# Side-chain swaps in a minibinder against flagellar FliJ

The site on the flagellar protein FliJ poses a mixed chemical problem: its largely helical surface sets leucines and aromatic rings among serines and charged groups. A binder must cover the nonpolar patches while leaving the polar groups a partner or access to water.

Target sequence: MNLRALEQVVRLREREQDRVGAVLAEQERTRQRFVASIERLGGLLDEAGASGAAPTASPGLSPALASNRGAYKLSVLDLADRHRHALAEHESRMDQTRLALHEAFRRREAVAQLHGRRVDEGERALQVAERKRTDDIAQTVWMRGRA

Starting 79-residue minibinder: MAEMDITALATAISMIERGILGASPRFHRALQDAYRAIRRNPDLDDPEIRRLIRRVMRELRKYPDNLLYQYVLRELEEI

The predicted pose of the binder on its target:
């Protein structure tokens, strides 16, 4: 594979690495939304658990006594629990993406190392050829002085 | 997050139907329409889905002191 082809493969692997990185960044934003939602639901539970001395911020509650407050709390707890399960599933998907990103990095590094070796080989060949040209010129000058 | 947006709507609808939360018939219908539409087509970028979500959000903004409705509003705003 020539140097131009290797450079194209390195660019291709960089784009793949960038694509996977973008997926992970989006997944992290989604994880943060799950966490924020769970925290907000915790706040609803705190407000619902406030003593009977300060239940003035309970809009929409009907005249059903403590049982309506209990039903509300159970519904919020269930919603929070569903969010926690969804978060765990999402974190599992993020772990899979992290593994894919690590693999994309390794694939790029392998090609980048091969490219570097071929560049070095080319430079050594040019140095050898340049020394040979210099030696040939010196020998030619010496030979022309005879004659 | 489409699954959790559906779950939040379903929870609000259930609480209204059980008498735990109050809602006008218009608001209740707006929630039901959005919920059913998203269940049929969970593409949250669909213009019809977006229109139904905006209608629900307009109704939710009318209850700034209702903590559950404001939670649902925040979930929908993040779509």
């Amino acid at each position: 594979m020539n140097l131009r082809a290797l450079e194209q493969v390195v660019r291709l692997r960089e784009r793949e690495q960038d694509r996977v990185g973008a997926v992970l960044a989006e997944q992290e934003r989604t994880r943060q939304r799950f966490v924020a939602s769970i925290e907000r639901l915790g706040g609803l539970l705190d407000e619902a658990g406030a003593s009977g001395a300060a239940p003035t911020a309970s809009p929409g509650l009907s005249p059903a006594l403590a049982s309506n407050r209990g039903a509300y709390k159970l519904s919020v707890l269930d919603l929070a629990d569903r969010h926690r399960h969804a978060l765990a599933e999402h974190e599992s998907r993020m772990d899979q993406t992290r593994l894919a990103l690590h693999e994309a990095f390794r694939r790029r590094e392998a090609v980048a190392q091969l490219h570097g070796r071929r560049v070095d080989e080319g430079e050594r060949a040019l140095q050898v050829a340049e020394r040979k040209r210099t030696d040939d010129i010196a020998q030619t000058v010496w030979m022309r002085g005879r004659a | 997050m489409a699954e959790m947006d559906i779950t939040a709507l379903a929870t609000a609808i259930s609480m209204i139907e059980r008498g735990i939360l109050g809602a006008s018939p218009r608001f209740h219908r707006a929630l039901q329409d959005a919920y059913r539409a998203i269940r049929r087509n969970p593409d949250l970028d669909d213009p019809e889905i977006r229109r139904l979500i905006r209608r629900v959000m307009r109704e939710l903004r009318k209850y700034p002191d209702n903590l559950l409705y404001q939670y649902v509003l925040r979930e929908l705003e993040e779509i």

All structures and effects on binding are computed by a model, and none is measured. Each variant is made from, and compared with, the best design so far, called the incumbent. Swaps are always in the binder.

## 1. L67S

Binder Leu67, in helix 4, rests against target Leu44 and Glu47. When L67S is introduced, the predicted complex is tighter. Ser67 gives up that packing and hydrogen-bonds to Glu47, suggesting that a hydroxyl suits the carboxylate better than a hydrocarbon does. This variant becomes the incumbent.

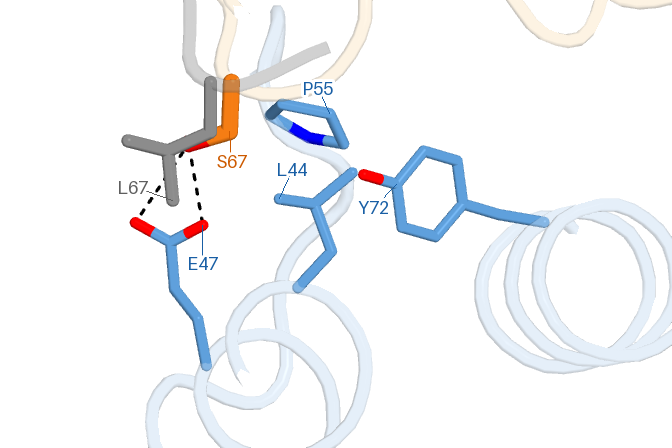
L67S is shown with the old side chain gray, the new one orange, and target Leu44, Glu47, Pro55 and Tyr72 blue. These views use one predicted model apiece and draw its polar contacts as dashes; some don't hold up in repeat predictions, and the text doesn't count them.

## 2. S67L+R74L

Binder Ser67 bonds to target Glu47, while Arg74, also in helix 4, lies against the like-charged target Arg40. With S67L+R74L on the binder, predicted binding falls far below the incumbent's. No reliable pose emerges. Undoing the serine swap and placing a leucine beside a charge may both contribute.

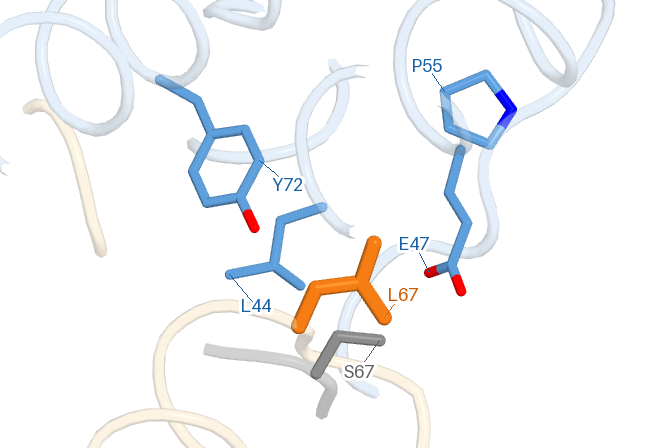
S67L is shown with target Leu44, Glu47, Pro55 and Tyr72.

## 3. L21P

Leu21, in a binder loop, only grazes target Pro55. Should L21P be made, recognition of the target is expected to deteriorate sharply. The binder cannot be placed with confidence. So faint a contact does not explain this, but proline's constrained backbone may distort the loop.

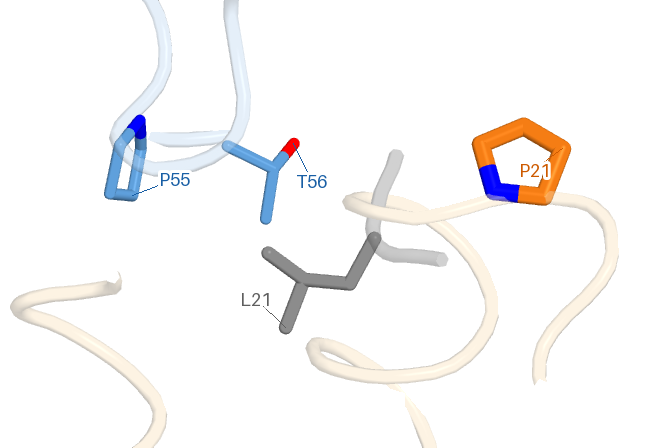
L21P is laid onto the earlier pose beside target Pro55 and Thr56.

## 4. D65E+N66S

In another binder loop, Asp65 has no steady partner and Asn66 brushes target Pro55 and Thr56. What D65E+N66S does to predicted binding is leave it about as it is. Glu65 skims target Ala57 and Pro59, and Ser66 skims Ser58 and Pro59, probably too lightly to matter. Neither swap is kept.

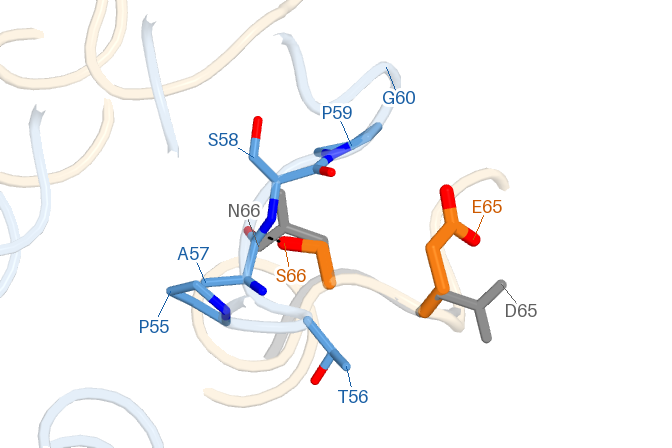
D65E+N66S is shown with target residues Pro55 through Gly60.

## 5. A8D+S67L

Binder Ala8, in helix 1, just reaches target Leu79, and binder Ser67 bonds to target Glu47. When A8D+S67L is introduced, the modelled complex is far weaker. The pose changes, with Asp8 hydrogen-bonding to the target's own Ser67 and binder Leu67 grazing target Leu77. A charge near Leu79 is plausibly unfavorable, but its effect is not separated from the reversion at binder position 67.

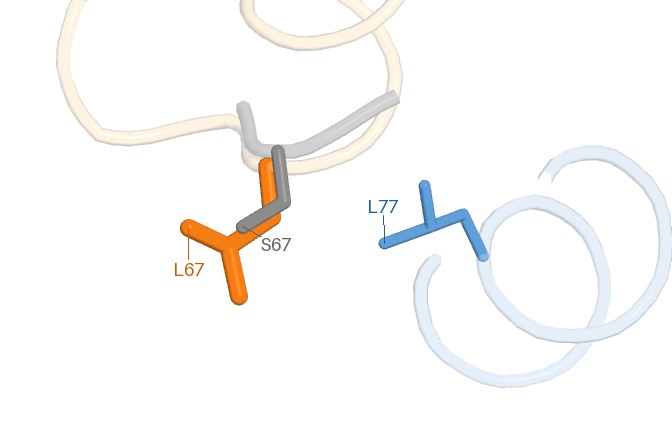
S67L is shown near target Leu77, with the old binder laid onto the new pose.

## 6. L68F

Binder Leu68, in helix 4, sits against target Tyr72. With L68F on the binder, predicted binding rises above the incumbent's. Phe68 keeps Tyr72 and also reaches target Val76 and Leu79, so the larger ring likely fills this hydrophobic patch more completely. Binder Tyr71 also gains a hydrogen bond to target Ser37. The incumbent now carries L67S+L68F.

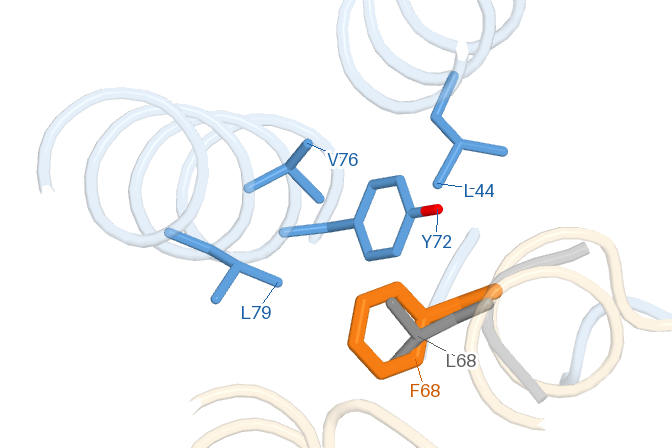
L68F is shown with target Leu44, Tyr72, Val76 and Leu79.

## 7. D5A+Y71A

Binder Asp5, in helix 1, brushes target Arg33. Binder Tyr71, in helix 4, hydrogen-bonds to target Ser37 and His83 and lies against Arg40, Leu41, Leu44 and Leu79. Should D5A+Y71A be made, recognition is predicted to continue essentially unaltered.

Ala71 only skims Arg40 and Leu44. However, binder Thr7 and Glu75 now bond to His83, and binder Phe68 reaches Leu44, so other residues may compensate for the missing ring. The incumbent stands.

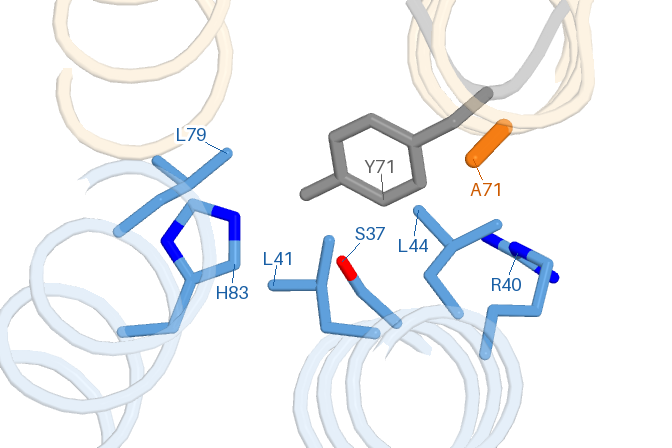
Y71A is shown with target Ser37, Arg40, Leu41, Leu44, Leu79 and His83.

## 8. E78D

Binder Glu78, in helix 4, forms salt bridges with target Arg33 and Arg40. E78D leaves computed binding much as it is. The shorter Asp78 loses Arg33 but keeps the Arg40 bridge, which appears sufficient. The swap is not carried forward.

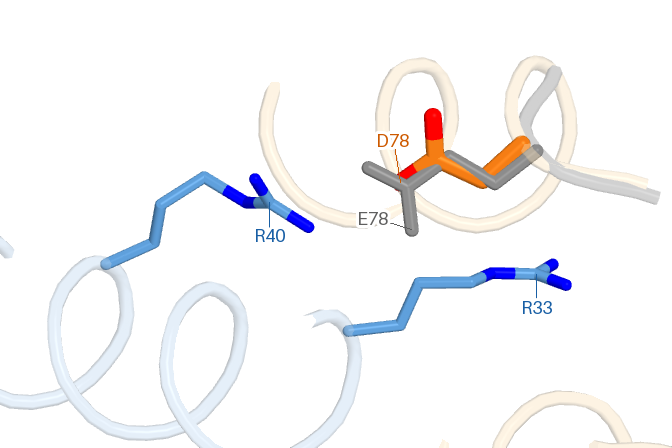
E78D is shown with target Arg33 and Arg40.

## 9. I20N

Ile20, in a binder loop, nestles against target Ala71 and Tyr72. When I20N is introduced, the predicted complex is weaker. Asn20 merely brushes target Leu65 and Ala71, and binder Phe68 loses target Val76. A polar amide probably covers this nonpolar surface less well than isoleucine.

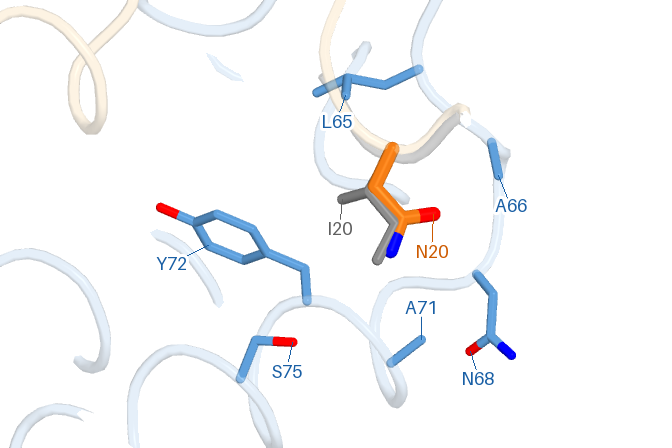
I20N is shown with target residues including Leu65, Ala71 and Tyr72.

## 10. M15Q

Binder Met15, in helix 1, lies against target Tyr72 and Ser75. With M15Q on the binder, predicted binding drops far below the incumbent's. No dependable pose is found. Glutamine is about as long as methionine, which points to polarity as the likely problem.

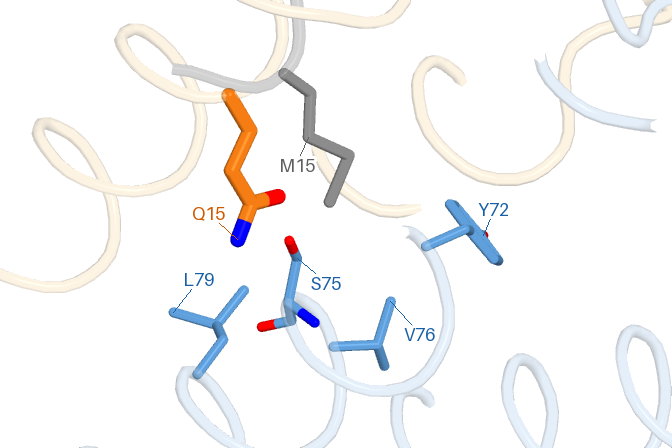
M15Q is laid onto the earlier pose beside target Tyr72, Ser75, Val76 and Leu79.

## 11. M15T

The same Met15, partner of target Tyr72 and Ser75, becomes threonine. Should M15T be made, recognition is expected to deteriorate severely. The binder's placement is again uncertain. Short, branched and partly polar, threonine probably cannot supply the same nonpolar reach.

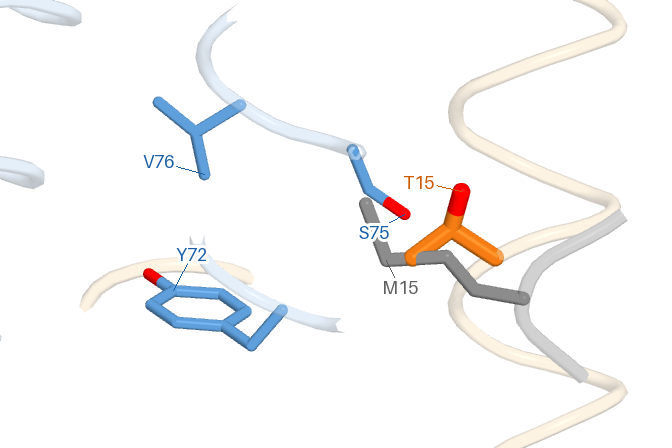
M15T is shown with target Tyr72, Ser75 and Val76.

## 12. T7D+D65L

Binder Thr7, in helix 1, contacts target Leu79 and Arg82, while binder Asp65 grazes target Pro59 from its loop. What T7D+D65L does to predicted binding is weaken it greatly. The model settles on no trustworthy pose. A short carboxylate near Leu79 or an exposed loop leucine could be responsible, and neither is tested alone.

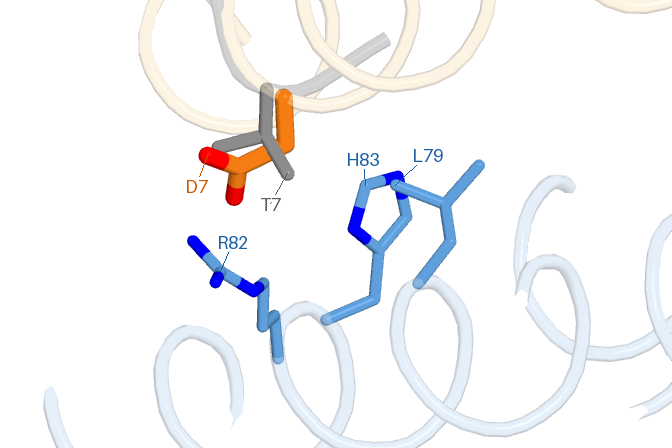
T7D is laid onto the earlier pose beside target Leu79, Arg82 and His83.

## 13. M15L

Binder Met15, still against target Tyr72 and Ser75, becomes leucine. When M15L is introduced, the modelled complex is about as tight as before. Leu15 retains both contacts. Together with the glutamine and threonine variants, this suggests that the position needs hydrophobic bulk rather than sulfur. The incumbent keeps Met15.

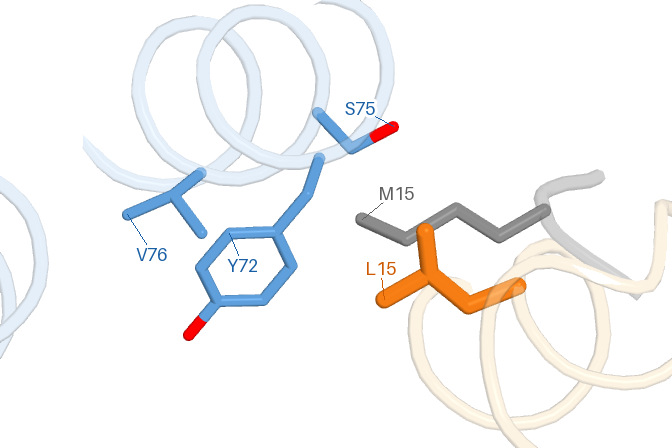
M15L is shown with target Tyr72, Ser75 and Val76.

## 14. E75R

Binder Glu75, in helix 4, hydrogen-bonds to target Ser37 and forms a salt bridge with Arg40. With E75R on the binder, predicted binding is down steeply against the incumbent. No convincing pose remains. Reversing the charge likely turns attraction to Arg40 into repulsion, with binder Arg74 already close by.

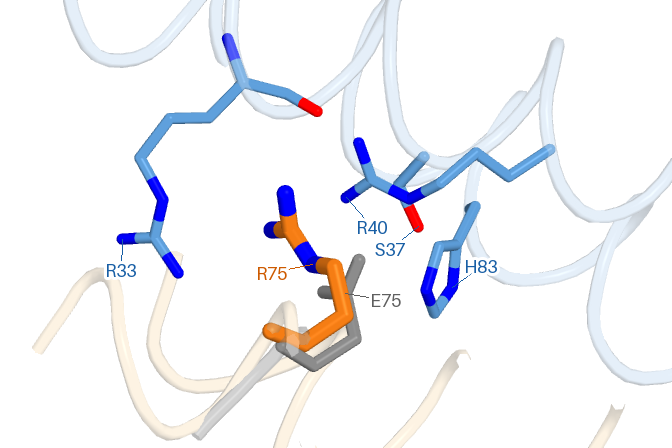
E75R is laid onto the earlier pose beside target Arg33, Ser37, Arg40 and His83.

## 15. D5K+A8I

In binder helix 1, Asp5 lightly touches target Arg33, and Ala8 just reaches target Leu79. Should D5K+A8I be made, recognition is predicted to improve. Ile8 presses against target Leu79 and His83, whereas Lys5 has no steady partner. Binder Leu21 also gains target Tyr72, while binder Thr7 and Tyr71 cease packing against Leu79.

The added nonpolar bulk at position 8 is a plausible explanation, although neither swap is isolated. Both pass into the new incumbent.

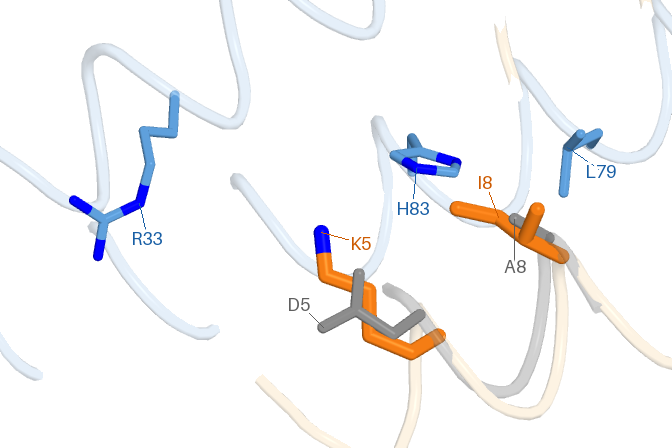
D5K+A8I is shown with target Arg33, Leu79 and His83.

## 16. T7M

Binder Thr7 now only skims target Leu79 and Arg82. T7M leaves predicted binding roughly where it is. Met7 settles against target Arg82 and His83, but binder Met4 loses His83 and Ala86, so gain and loss may cancel. The swap is not kept.

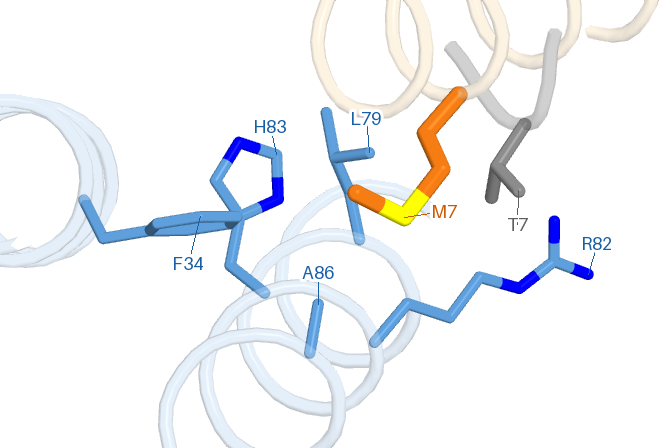
T7M is shown with target Phe34, Leu79, Arg82, His83 and Ala86.

## 17. T7E+R74E

Binder Thr7 brushes target Leu79 and Arg82, and binder Arg74 lies against target Arg40. When T7E+R74E is introduced, the predicted complex is scarcely different in strength. Glu7 forms a salt bridge with Arg82 and Glu74 with Arg40, while binder Leu21 loses target Tyr72. The cost of stripping water from these charges may offset their pairing. The incumbent stands.

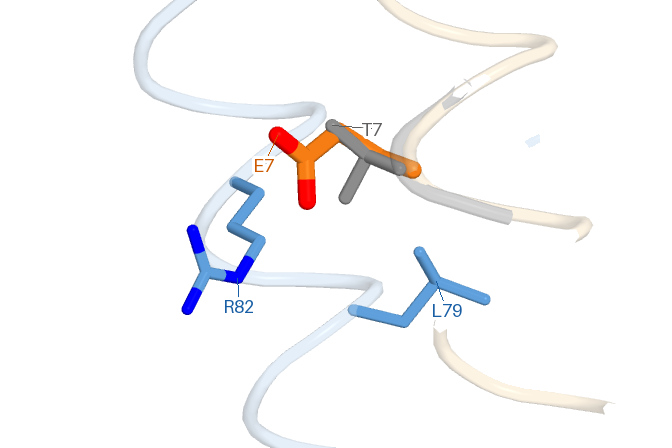
T7E is shown with target Leu79 and Arg82.

## What FliJ wants from a binder

The best design overall is variant 15, which carries D5K+A8I+L67S+L68F. It is predicted to bind far better than the start, through a confidently modelled interface.

Final sequence: MAEMKITILATAISMIERGILGASPRFHRALQDAYRAIRRNPDLDDPEIRRLIRRVMRELRKYPDNSFYQYVLRELEEI

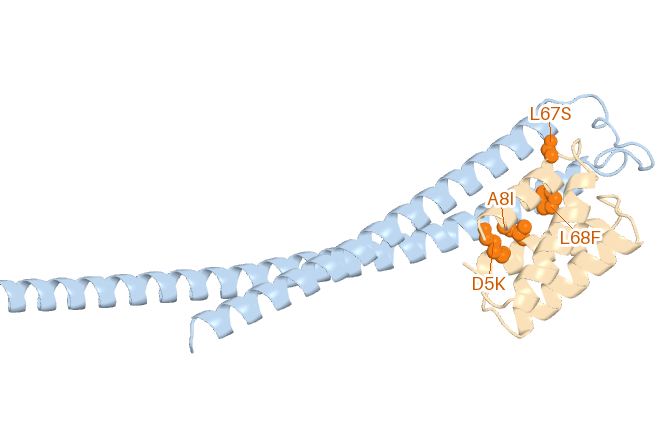
The final complex is shown with the target pale blue, the binder pale orange, and side chains that differ from the start as orange spheres.

The predictions favor nonpolar cover along the target helix from Ala71 to His83. On the binder, this means methionine or leucine at 15, isoleucine at 20, phenylalanine at 68 and probably isoleucine at 8. Binder Met4, Thr11 and Arg18 also contact this helix but are untested.

Opposite the target's polar groups, the predictions favor serine at binder position 67 for Glu47, and glutamate at 75 for Ser37 and Arg40. Either acid serves at 78. Binder Tyr71 makes broad contact yet appears replaceable, and new salt bridges from 7 and 74 together bring no clear gain.

The predictions disfavor polar side chains at binder positions 15 and 20, a positive charge at 75, and proline at 21. Aspartate at 7 or 8 and leucine at 65 or 74 also warrant caution, although each appears only in a paired swap.